Antibody Fv design against a bacterial JAB domain-containing protein

Target, a bacterial JAB domain-containing protein: MKLSKKIKDAIIKHRDACLPRECCGLIVGSMYVPCDNIASEGFELCPKSYVQAARQGAIRAVVHSHPDGDCMPSDMDRAQMRLHGVPWVIVGQNGDFGVYGAGGEND

Starting Fv: VH: EVQLVQSGAEVKKPGSSVKVSCKASGYTFTRSLIHWVRQAPGQGLEWIGEIIPLFDAANYNQKFKDRATLTVDKSTSTAYMELSSLRSEDTAVYYCAREDFYDEDGTGMDIWGQGTLVTVSS VL: DIQMTQSPSSVSASVGDRVTITCKASQGINNLFAWYQQKPGKSPKLLIYAAGNLQSGVPSRFSDSGSGTDFTLTISSLQPEDFATYFCQQSNGDTLTFGGGTKVEIK

Folding the sequences together gives this model.
């Protein structure tokens, strides 16, 4: 999966607006759609945000940020990647992006 | 083939609870949303809520928020709807239905369970 | 909640007739709606979703039109197997709501 400049810019904008908390959202069709993070630490997608975003088109990827770290997945992230069955995108502190496959394997 | 198979009919007394199961097969359970919809005799369709199996998280129709609980068991690909403090007006057929958010063409509630009749009587 | 006002409540028609069913939403729903068919004793069956997308296996005699708040389902040439109740449904609001249903009876 390749990220367009438009999608990358939208993700970074959302990460910056959510600092110091993690941002999360979905890539839906060809767009990034921000979702609400309802966790105080880490991230937890708001169910209403998730459904509203997913109704705008087909879910292509799940996105979250690591505002204090790199774009590498944690053990918990890898477990979630295996359950989701779609690509994952992580944006790190420095604006680097990691794109990971549906099975949790490196892309 | 994609199927949703629900538990059998139930007869309940007012004030009790009912828990209806909905077992999914033929697709990746975590790739969909499960809706719960009911239909009282001779009436239309009423949405109770939806559960996102991937996150084990639910959205409720405000009318049912205090009495309905939606859960999933990912290991058995089964969704559950529990309705408490039952009244006679809760007598209805209860349906589960899936919506696939990952299909490129989009979907509505494209697969429905066979329905579970819940009768609430003294 | 978004109210869906469906009319007529019933219609008697002959095989070969054109049948139209209307739904009016209490506010705009952005083409986030669907049409369902329900035969006696059976679960609802999806006909049309996301405004104009015919579900696989549904005959081409079924079509819909409309936008904003006013939506119409058309059966261009009624067949004996179309005897059923039809429901519209919106998914734009936080609560999904259905129309009251239209019973189509073969004269």
């Amino acid at each position: 999966m390749k990220l367009s400049k438009k999608i990358k810019d939208a993700i970074i904008k959302h990460r910056d607006a959510c600092l110091p908390r993690e941002c999360c959202g979905l890539i839906v069709g060809s767009m990034y759609v921000p979702c609400d993070n309802i966790a105080s630490e880490g991230f937890e997608l708001c169910p209403k945000s998730y459904v509203q975003a997913a109704r705008q088109g087909a879910i292509r990827a799940v996105v979250h940020s690591h505002p204090d770290g790199d774009c590498m997945p944690s053990d918990m992230d890898r477990a979630q990647m295996r359950l989701h069955g779609v690509p994952w995108v992580i944006v790190g502190q420095n604006g680097d992006f990691g794109v990971y496959g549906a099975g949790g394997e490196n892309d | 083939e994609v199927q949703l198979v629900q538990s059998g009919a139930e007869v309940k007394k007012p004030g009790s609870s009912v828990k209806v199961s909905c077992k999914a097969s033929g697709y990746t359970f975590t790739r969909s949303l499960i809706h719960w919809v009911r239909q009282a005799p001779g009436q239309g369709l009423e949405w109770i809520g939806e559960i996102i199996p991937l996150f084990d998280a639910a959205n409720y129709n405000q009318k049912f928020k205090d009495r309905a609980t939606l859960t999933v068991d990912k290991s058995t690909s089964t969704a559950y709807m529990e309705l408490s403090s039952l009244r006679s007006e809760d007598t209805a057929v209860y349906y589960c239905a899936r919506e696939d958010f990952y299909d490129e063409d989009g979907t509505g509630m494209d697969i429905w369970g066979q329905g579970t009749l819940v009768t609430v009587s003294s | 909640d978004i109210q869906m006002t469906q009319s007529p409540s019933s219609v008697s028609a002959s095989v070969g007739d054109r049948v139209t069913i209307t739904c009016k939403a209490s506010q705009g729903i952005n083409n986030l709606f669907a049409w369902y068919q329900q035969k006696p004793g059976k679960s609802p069956k999806l006909l049309i979703y996301a405004a104009g997308n015919l579900q696989s296996g549904v005959p081409s005699r079924f079509s819909d039109s409309g936008s904003g708040t006013d939506f119409t389902l058309t059966i261009s040439s009624l067949q004996p197997e179309d005897f059923a109740t039809y429901f519209c449904q919106q998914s734009n609001g936080d609560t999904l709501t259905f129309g009251g249903g239209t019973k189509v009876e073969i004269k």

The site centres on the target's helical stretch from Pro47 to Gln56, together with Ile59, Arg60 and the segment around His84. Binder residues carry H: or L: for the heavy or light chain, target residues have no prefix, and numbering is sequential along each chain. At the start, CDR-H2 covers Pro47, Tyr50, Val51 and His84, while acidic binder residues pair with Lys48, Arg55 and Arg60. All structures and effects on binding described here come from computation, not experiment.

Step 1 applies H:Ile52→Leu and L:Asp94→Leu. The variant is predicted to bind less strongly than the starting design, which remains the running best. H:Ile52 lies against Pro47, Tyr50 and Val51, and L:Asp94 has a salt bridge to Lys48 and a hydrogen bond to Gln52. The variant cannot be placed reliably on the target, so contacts cannot show which replacement is responsible.

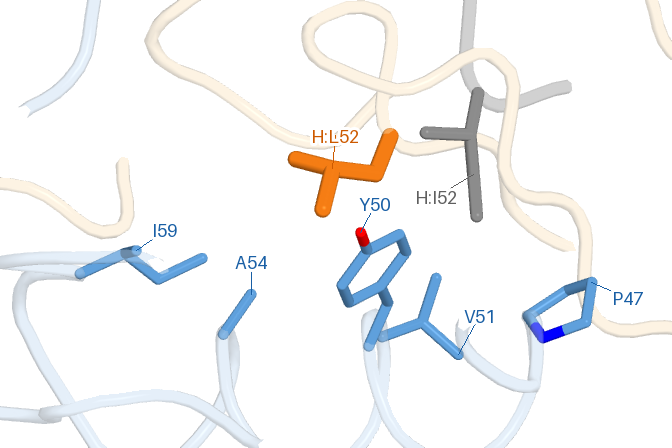
H:Ile52→Leu near Pro47, Tyr50 and Val51, with the old side chain gray, the new one orange and target residues blue. Each close-up shows one of several predicted models, with close polar atoms joined by dashes; some don't hold up in repeat predictions, and the text doesn't count them.

Step 2 makes H:Phe101→Pro in CDR-H3. As a result, predicted affinity increases, and this becomes the running best. Phenylalanine touches Tyr50, Val51, Ala54, Arg55 and Ile59, whereas proline keeps only Ile59, including the hydrogen bond between their backbones. Elsewhere, H:Glu104 reaches Ala58 and the L:Gly93 backbone bonds to Arg55. Proline restricts backbone motion, so a better-set loop may outweigh the lost aromatic contacts.

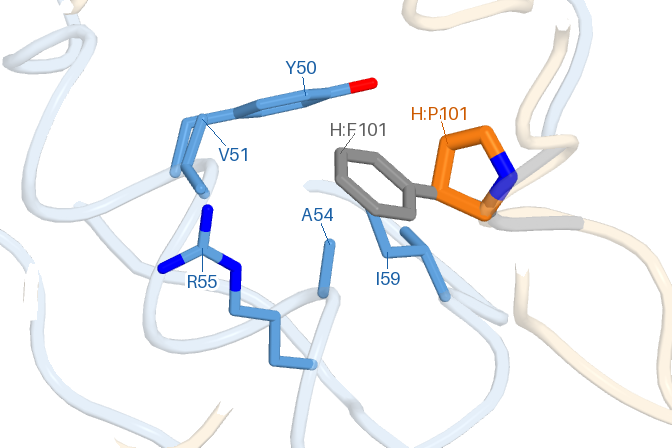
H:Phe101→Pro beside Tyr50, Val51, Ala54, Arg55 and Ile59.

Step 3 combines H:Phe55→Tyr, H:Ala57→Leu and H:Pro101→Ile. Following these replacements, the modelled complex is far less stable, and none is kept. In the running best, H:Phe55 rests on Leu45, Pro47 and Tyr50, H:Ala57 on Pro47, and H:Pro101 on Ile59. Losing the proline's rigidity may contribute, but the variant has no dependable bound structure to check this against.

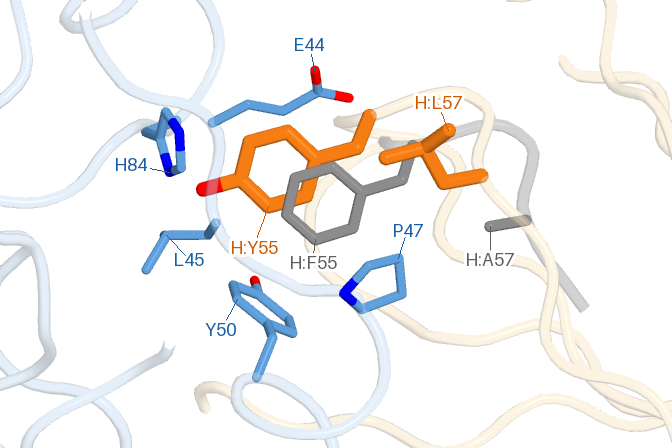
H:Phe55→Tyr and H:Ala57→Leu near Leu45, Pro47, Tyr50 and His84.

Step 4 pairs H:Asp56→Asn with H:Pro101→Phe. When they are applied, binding is expected to weaken, so the running best stands. Neither residue at H:56 engages the target steadily. The restored phenylalanine regains its helix contacts, but the links from H:Glu104 to Ala58 and from L:Gly93 to Arg55 disappear. This mirrors step 2 and suggests that removing proline is the main cost.

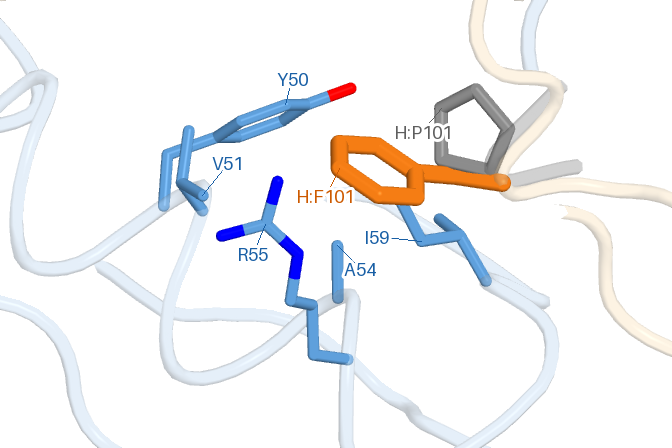
H:Pro101→Phe beside Tyr50, Val51, Ala54, Arg55 and Ile59.

Step 5 makes H:Arg31→Lys and H:Pro101→Phe. The computation suggests poorer binding, and both are dropped. H:Arg31 only grazes His84 and Gly85, while lysine settles against Gly85. Phenylalanine adds Ala54 and Arg55 to the Ile59 contact, but H:Leu54 leaves Leu83 and H:Glu104 leaves Ala58. The lysine apparently does not make up for the missing proline.

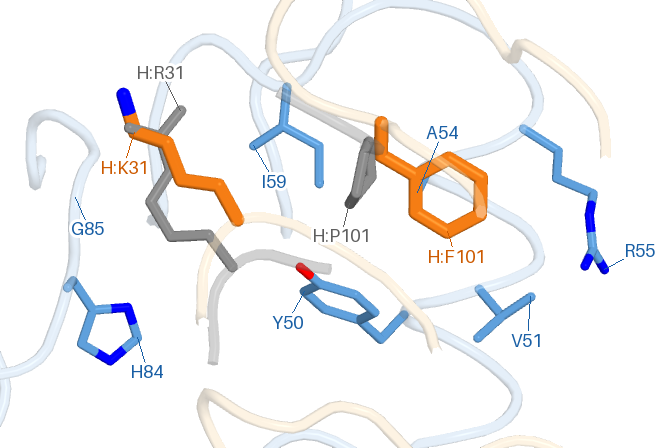
H:Pro101→Phe and H:Arg31→Lys with Ala54, Arg55, Ile59, His84 and Gly85.

Step 6 makes L:Ser91→Thr and L:Gly93→Tyr in CDR-L3. In the model, the variant seems to bind about as strongly as the running best, and it is not adopted. Position L:91 stays at the fringe of Arg55. Position L:93 bonds to Arg55 through its backbone, which tyrosine does too, and the added ring finds no partner.

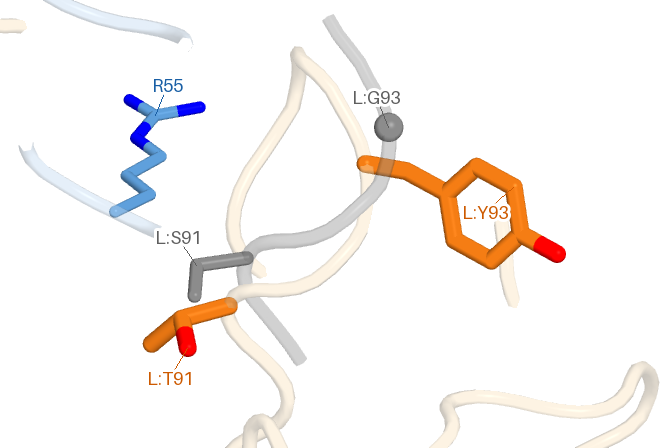
L:Gly93→Tyr and L:Ser91→Thr around Arg55.

Step 7 makes L:Leu96→Glu. Computed affinity decreases as a result, so leucine stays. A marginal contact with Arg55 becomes a salt bridge, but L:Gly93 loses its backbone bond to that arginine and heavy-chain packing rearranges. Arg55 already has an acidic partner in H:Glu50, so another carboxylate may not repay the cost of shedding its water.

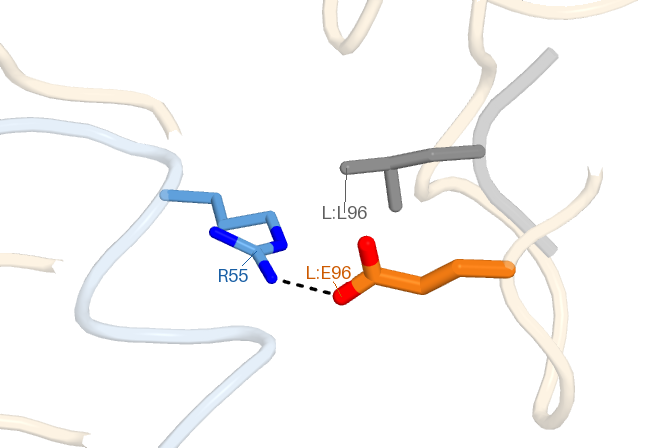
L:Leu96→Glu next to Arg55.

Step 8 combines H:Leu54→Phe, H:Asp103→Ser and L:Leu32→Arg. The resulting complex is predicted to be less stable, and the set is discarded. H:Leu54 touches Leu83 and His84, whereas phenylalanine keeps only His84. Position H:103 stays marginal to Ala58. L:Arg32 reaches Gln56, while L:Asp94 loses its salt bridge to Lys48. Either a poorly fitting ring or a more positive binder facing a basic site could explain the decline.

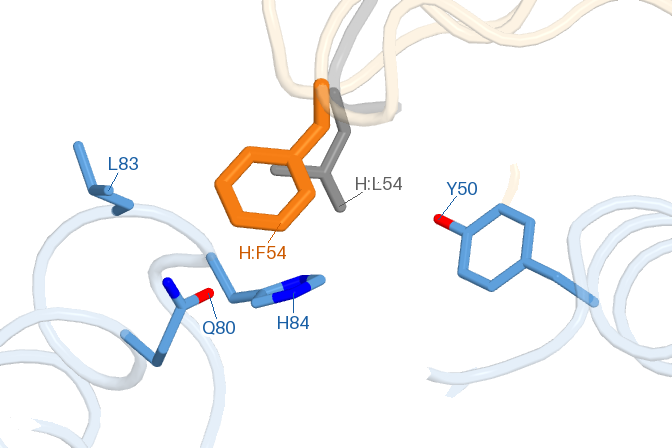
H:Leu54→Phe near Tyr50, Gln80, Leu83 and His84.

Step 9 makes L:Leu32→Val in CDR-L1. With it applied, predicted binding persists about unchanged, and the running best keeps leucine. Valine sits against Arg55, which leucine only brushes, but H:Glu104 loses Ala58. These small changes may offset each other.

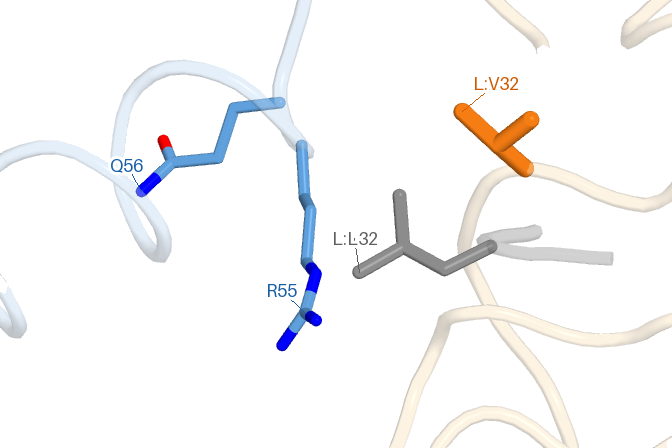
L:Leu32→Val beside Arg55 and Gln56.

Step 10 makes H:Glu99→Thr and H:Thr107→Arg in CDR-H3. Modelling suggests better binding, and both are carried forward. H:Glu99, initially paired with Arg55, has no lasting contact by now, nor does its replacement. H:Thr107 hardly reaches Ala54, whereas arginine hydrogen-bonds to the Arg55 backbone and lies against Gly57. Its long reach is a plausible source of the gain, though removing an idle charge at H:99 may also help.

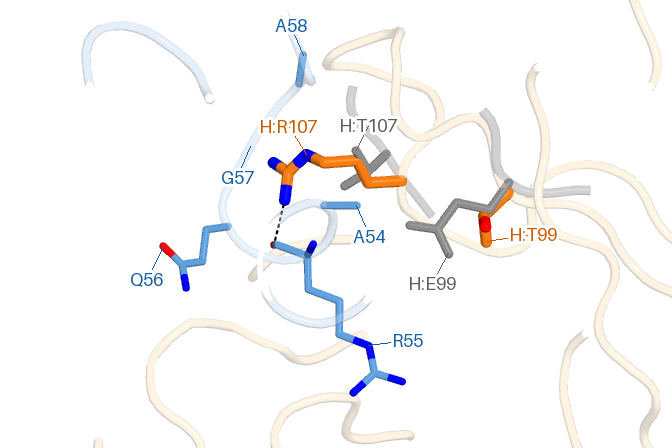
H:Thr107→Arg and H:Glu99→Thr along the stretch from Ala54 to Ala58.

Step 11 pairs H:Ala57→Leu with L:Gln55→Ala. This variant is predicted to bind less strongly than the running best and is set aside. Leucine touches Pro47 just as alanine does, and L:55 has no stable target contact in either form. H:Arg107 even gains a bond to the Gln56 backbone, so the contacts do not explain the loss.

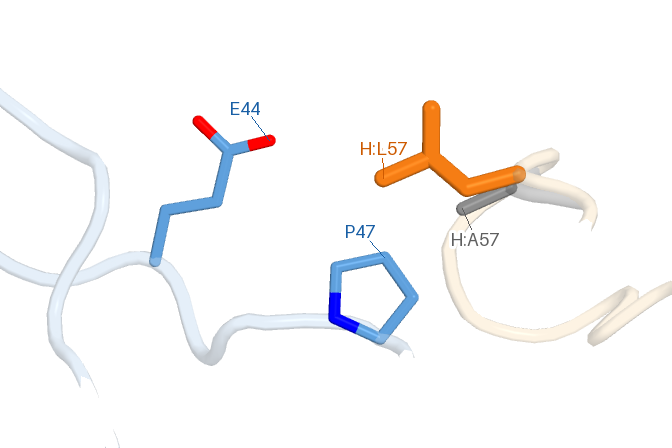
H:Ala57→Leu near Glu44 and Pro47.

Step 12 makes H:Ile52→Leu and H:Tyr102→Gln. As a result, modelled affinity increases, giving a new running best. Glutamine gives up the tyrosine's hydrogen bond to Tyr50 and its packing on Ile59 and Val86, and the Fv shifts on the target. H:Leu52 keeps Tyr50 and trades Pro47 and Val51 for Ala54. H:Leu33 gains Ala54 and Arg55, H:Phe55 reaches Ile59, and H:Pro101 loses its backbone bond there. Removing the tyrosine may let CDR-H2 settle onto this hydrophobic patch. H:Leu52 also appears in step 1, so its effect cannot be read apart from its companions.

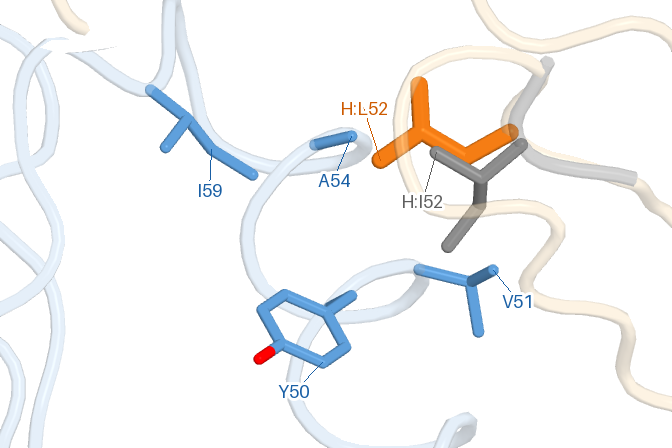
H:Ile52→Leu with Tyr50, Val51, Ala54 and Ile59, the old binder overlaid on the new pose.

Step 13 combines H:Ala57→Leu, H:Asp100→Gly and L:Thr95→Ile. Following these, the computed complex is more stable, and all are retained. Alanine at H:57 touches Pro47 and Tyr50, while leucine spans the nonpolar Leu45, Pro47 and Val51. Position H:100 has no steady contact either way, and L:Ile95 comes just within range of Arg55. H:Arg31 swaps its bond to Gly85 for a backbone bond to Ile59, which H:Leu52 and H:Leu54 now touch too. The shifted pose may suit H:Leu57 better than that of step 11, although the glycine's flexibility could also matter.

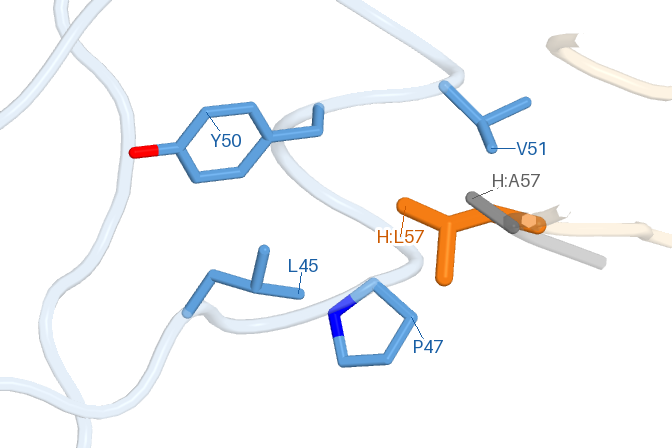
H:Ala57→Leu among Leu45, Pro47, Tyr50 and Val51.

Step 14 makes H:Asp105→Gly and L:Leu32→Tyr. When they are applied, binding is expected to strengthen, and both join the running best. Glycine forfeits the aspartate's hydrogen bonds to Ser30. Tyrosine keeps the leucine's packing on Gln56 and adds a hydrogen bond to it. H:Gln102 reaches Met31 and H:Arg107 gains bonds to Gln56 and the Arg55 backbone, while L:Asp94 loses its salt bridge to Lys48. A fuller polar network around Gln56 probably outweighs these losses.

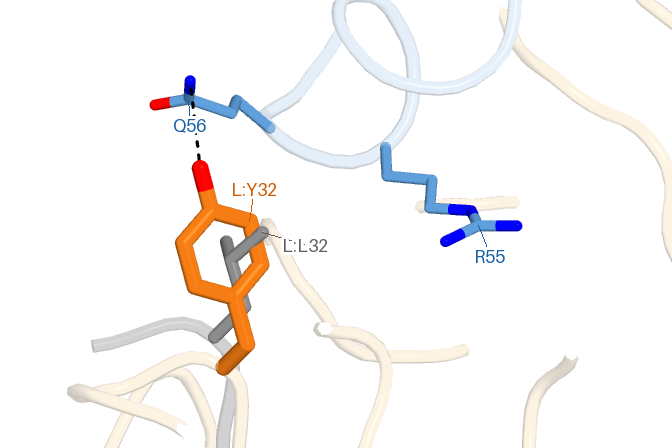
L:Leu32→Tyr beside Arg55 and Gln56.

Step 15 makes H:Leu33→Val and H:Leu57→Val. The prediction points to poorer binding, so both leucines stay. H:Val33 keeps Ala54 but loses Arg55, and H:Val57 keeps Pro47 but exchanges Leu45 for Val51. The shorter side chains likely fill the interface less well, even though H:Phe55 picks up Leu45 and the Lys48 salt bridge returns.

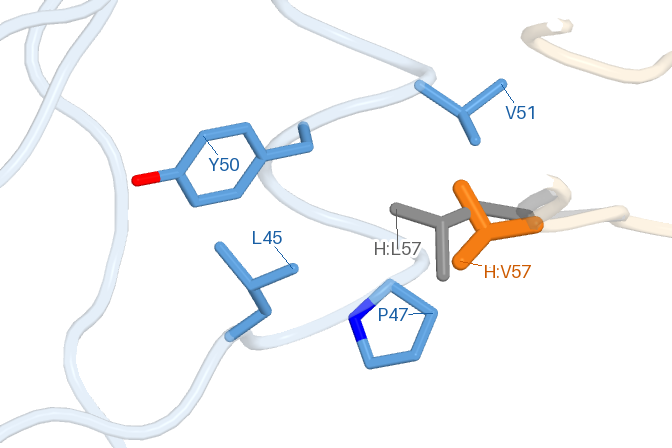
H:Leu57→Val among Leu45, Pro47, Tyr50 and Val51.

Step 16 combines L:Tyr32→Leu, L:Gly93→Leu and L:Leu96→Pro. The modelled variant seems to bind less strongly than the running best and is not kept. Leucine at L:32 still touches Gln56 but lacks the hydrogen bond, and L:93 loses its backbone bond to Arg55. Position L:96 stays against Arg55. H:Arg107 also loses its bonds to Arg55 and Gln56, which suggests that the two chains support each other here.

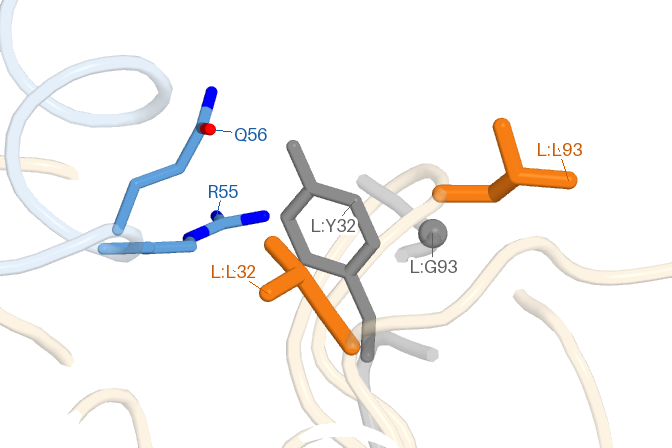
L:Tyr32→Leu and L:Gly93→Leu around Arg55 and Gln56.

Step 17 makes H:Gly100→Asp and H:Arg107→Thr. Predicted affinity decreases sharply as a result, and the running best is unchanged. Threonine only skims Arg55, giving up the arginine's hold on that backbone and on Gln56, and L:Tyr32 loses its bond to Gln56 too. Position H:100 remains peripheral, near Gly57. Salt bridges gained at Arg60 and Lys48 do not compensate. The contacts implicate the lost arginine, though the aspartate may also alter the loop.

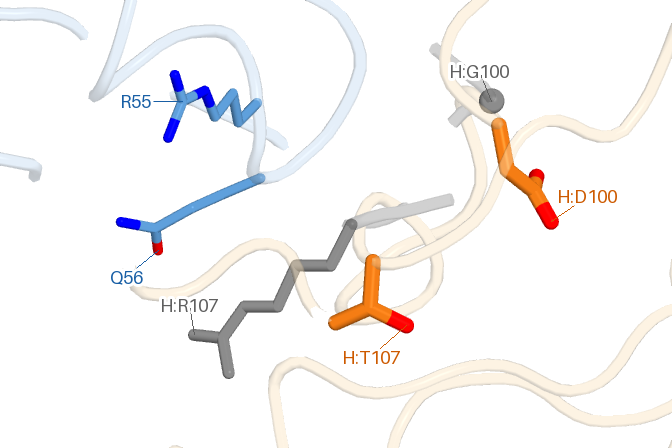
H:Arg107→Thr and H:Gly100→Asp near Arg55 and Gln56.

The best design overall comes from step 14 and is predicted to bind far better than the start: VH: EVQLVQSGAEVKKPGSSVKVSCKASGYTFTRSLIHWVRQAPGQGLEWIGEILPLFDLANYNQKFKDRATLTVDKSTSTAYMELSSLRSEDTAVYYCARTGPQDEGGRGMDIWGQGTLVTVSS VL: DIQMTQSPSSVSASVGDRVTITCKASQGINNYFAWYQQKPGKSPKLLIYAAGNLQSGVPSRFSDSGSGTDFTLTISSLQPEDFATYFCQQSNGDILTFGGGTKVEIK

It differs from the start by H:Leu52, H:Leu57, H:Thr99, H:Gly100, H:Pro101, H:Gln102, H:Gly105, H:Arg107, L:Tyr32 and L:Ile95.

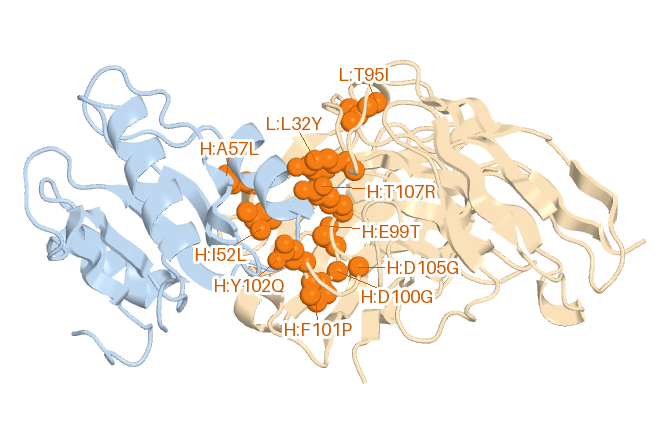
The whole final complex, with the target pale blue, the binder pale orange and side chains that differ from the start as orange spheres.

The predictions favor a binder that covers this target's nonpolar patch and surrounds the end of its helix with hydrogen bonds. Leucines at H:33, H:52, H:54 and H:57, with H:Phe55, cover Leu45, Pro47, Tyr50, Ala54, Ile59 and His84, while the H:Arg31 backbone bonds to Ile59. Arg55 takes a salt bridge from H:Glu50, backbone hydrogen bonds from L:91, L:93 and L:94, and nonpolar packing from L:Leu96. Gln56 suits long hydrogen-bonding side chains, here H:Arg107 and L:Tyr32. In CDR-H3, the favored design has proline at H:101, glutamine at H:102 and glycines at H:100 and H:105, although the proline is the only gain shown by a lone replacement.

The predictions disfavor an acid at L:96 and variants that return a bulky residue to H:101, shorten H:33 and H:57 together, or break the hydrogen bonds around Gln56. Extra salt bridges are a poor guide on this basic surface, since several variants gain them while losing predicted affinity.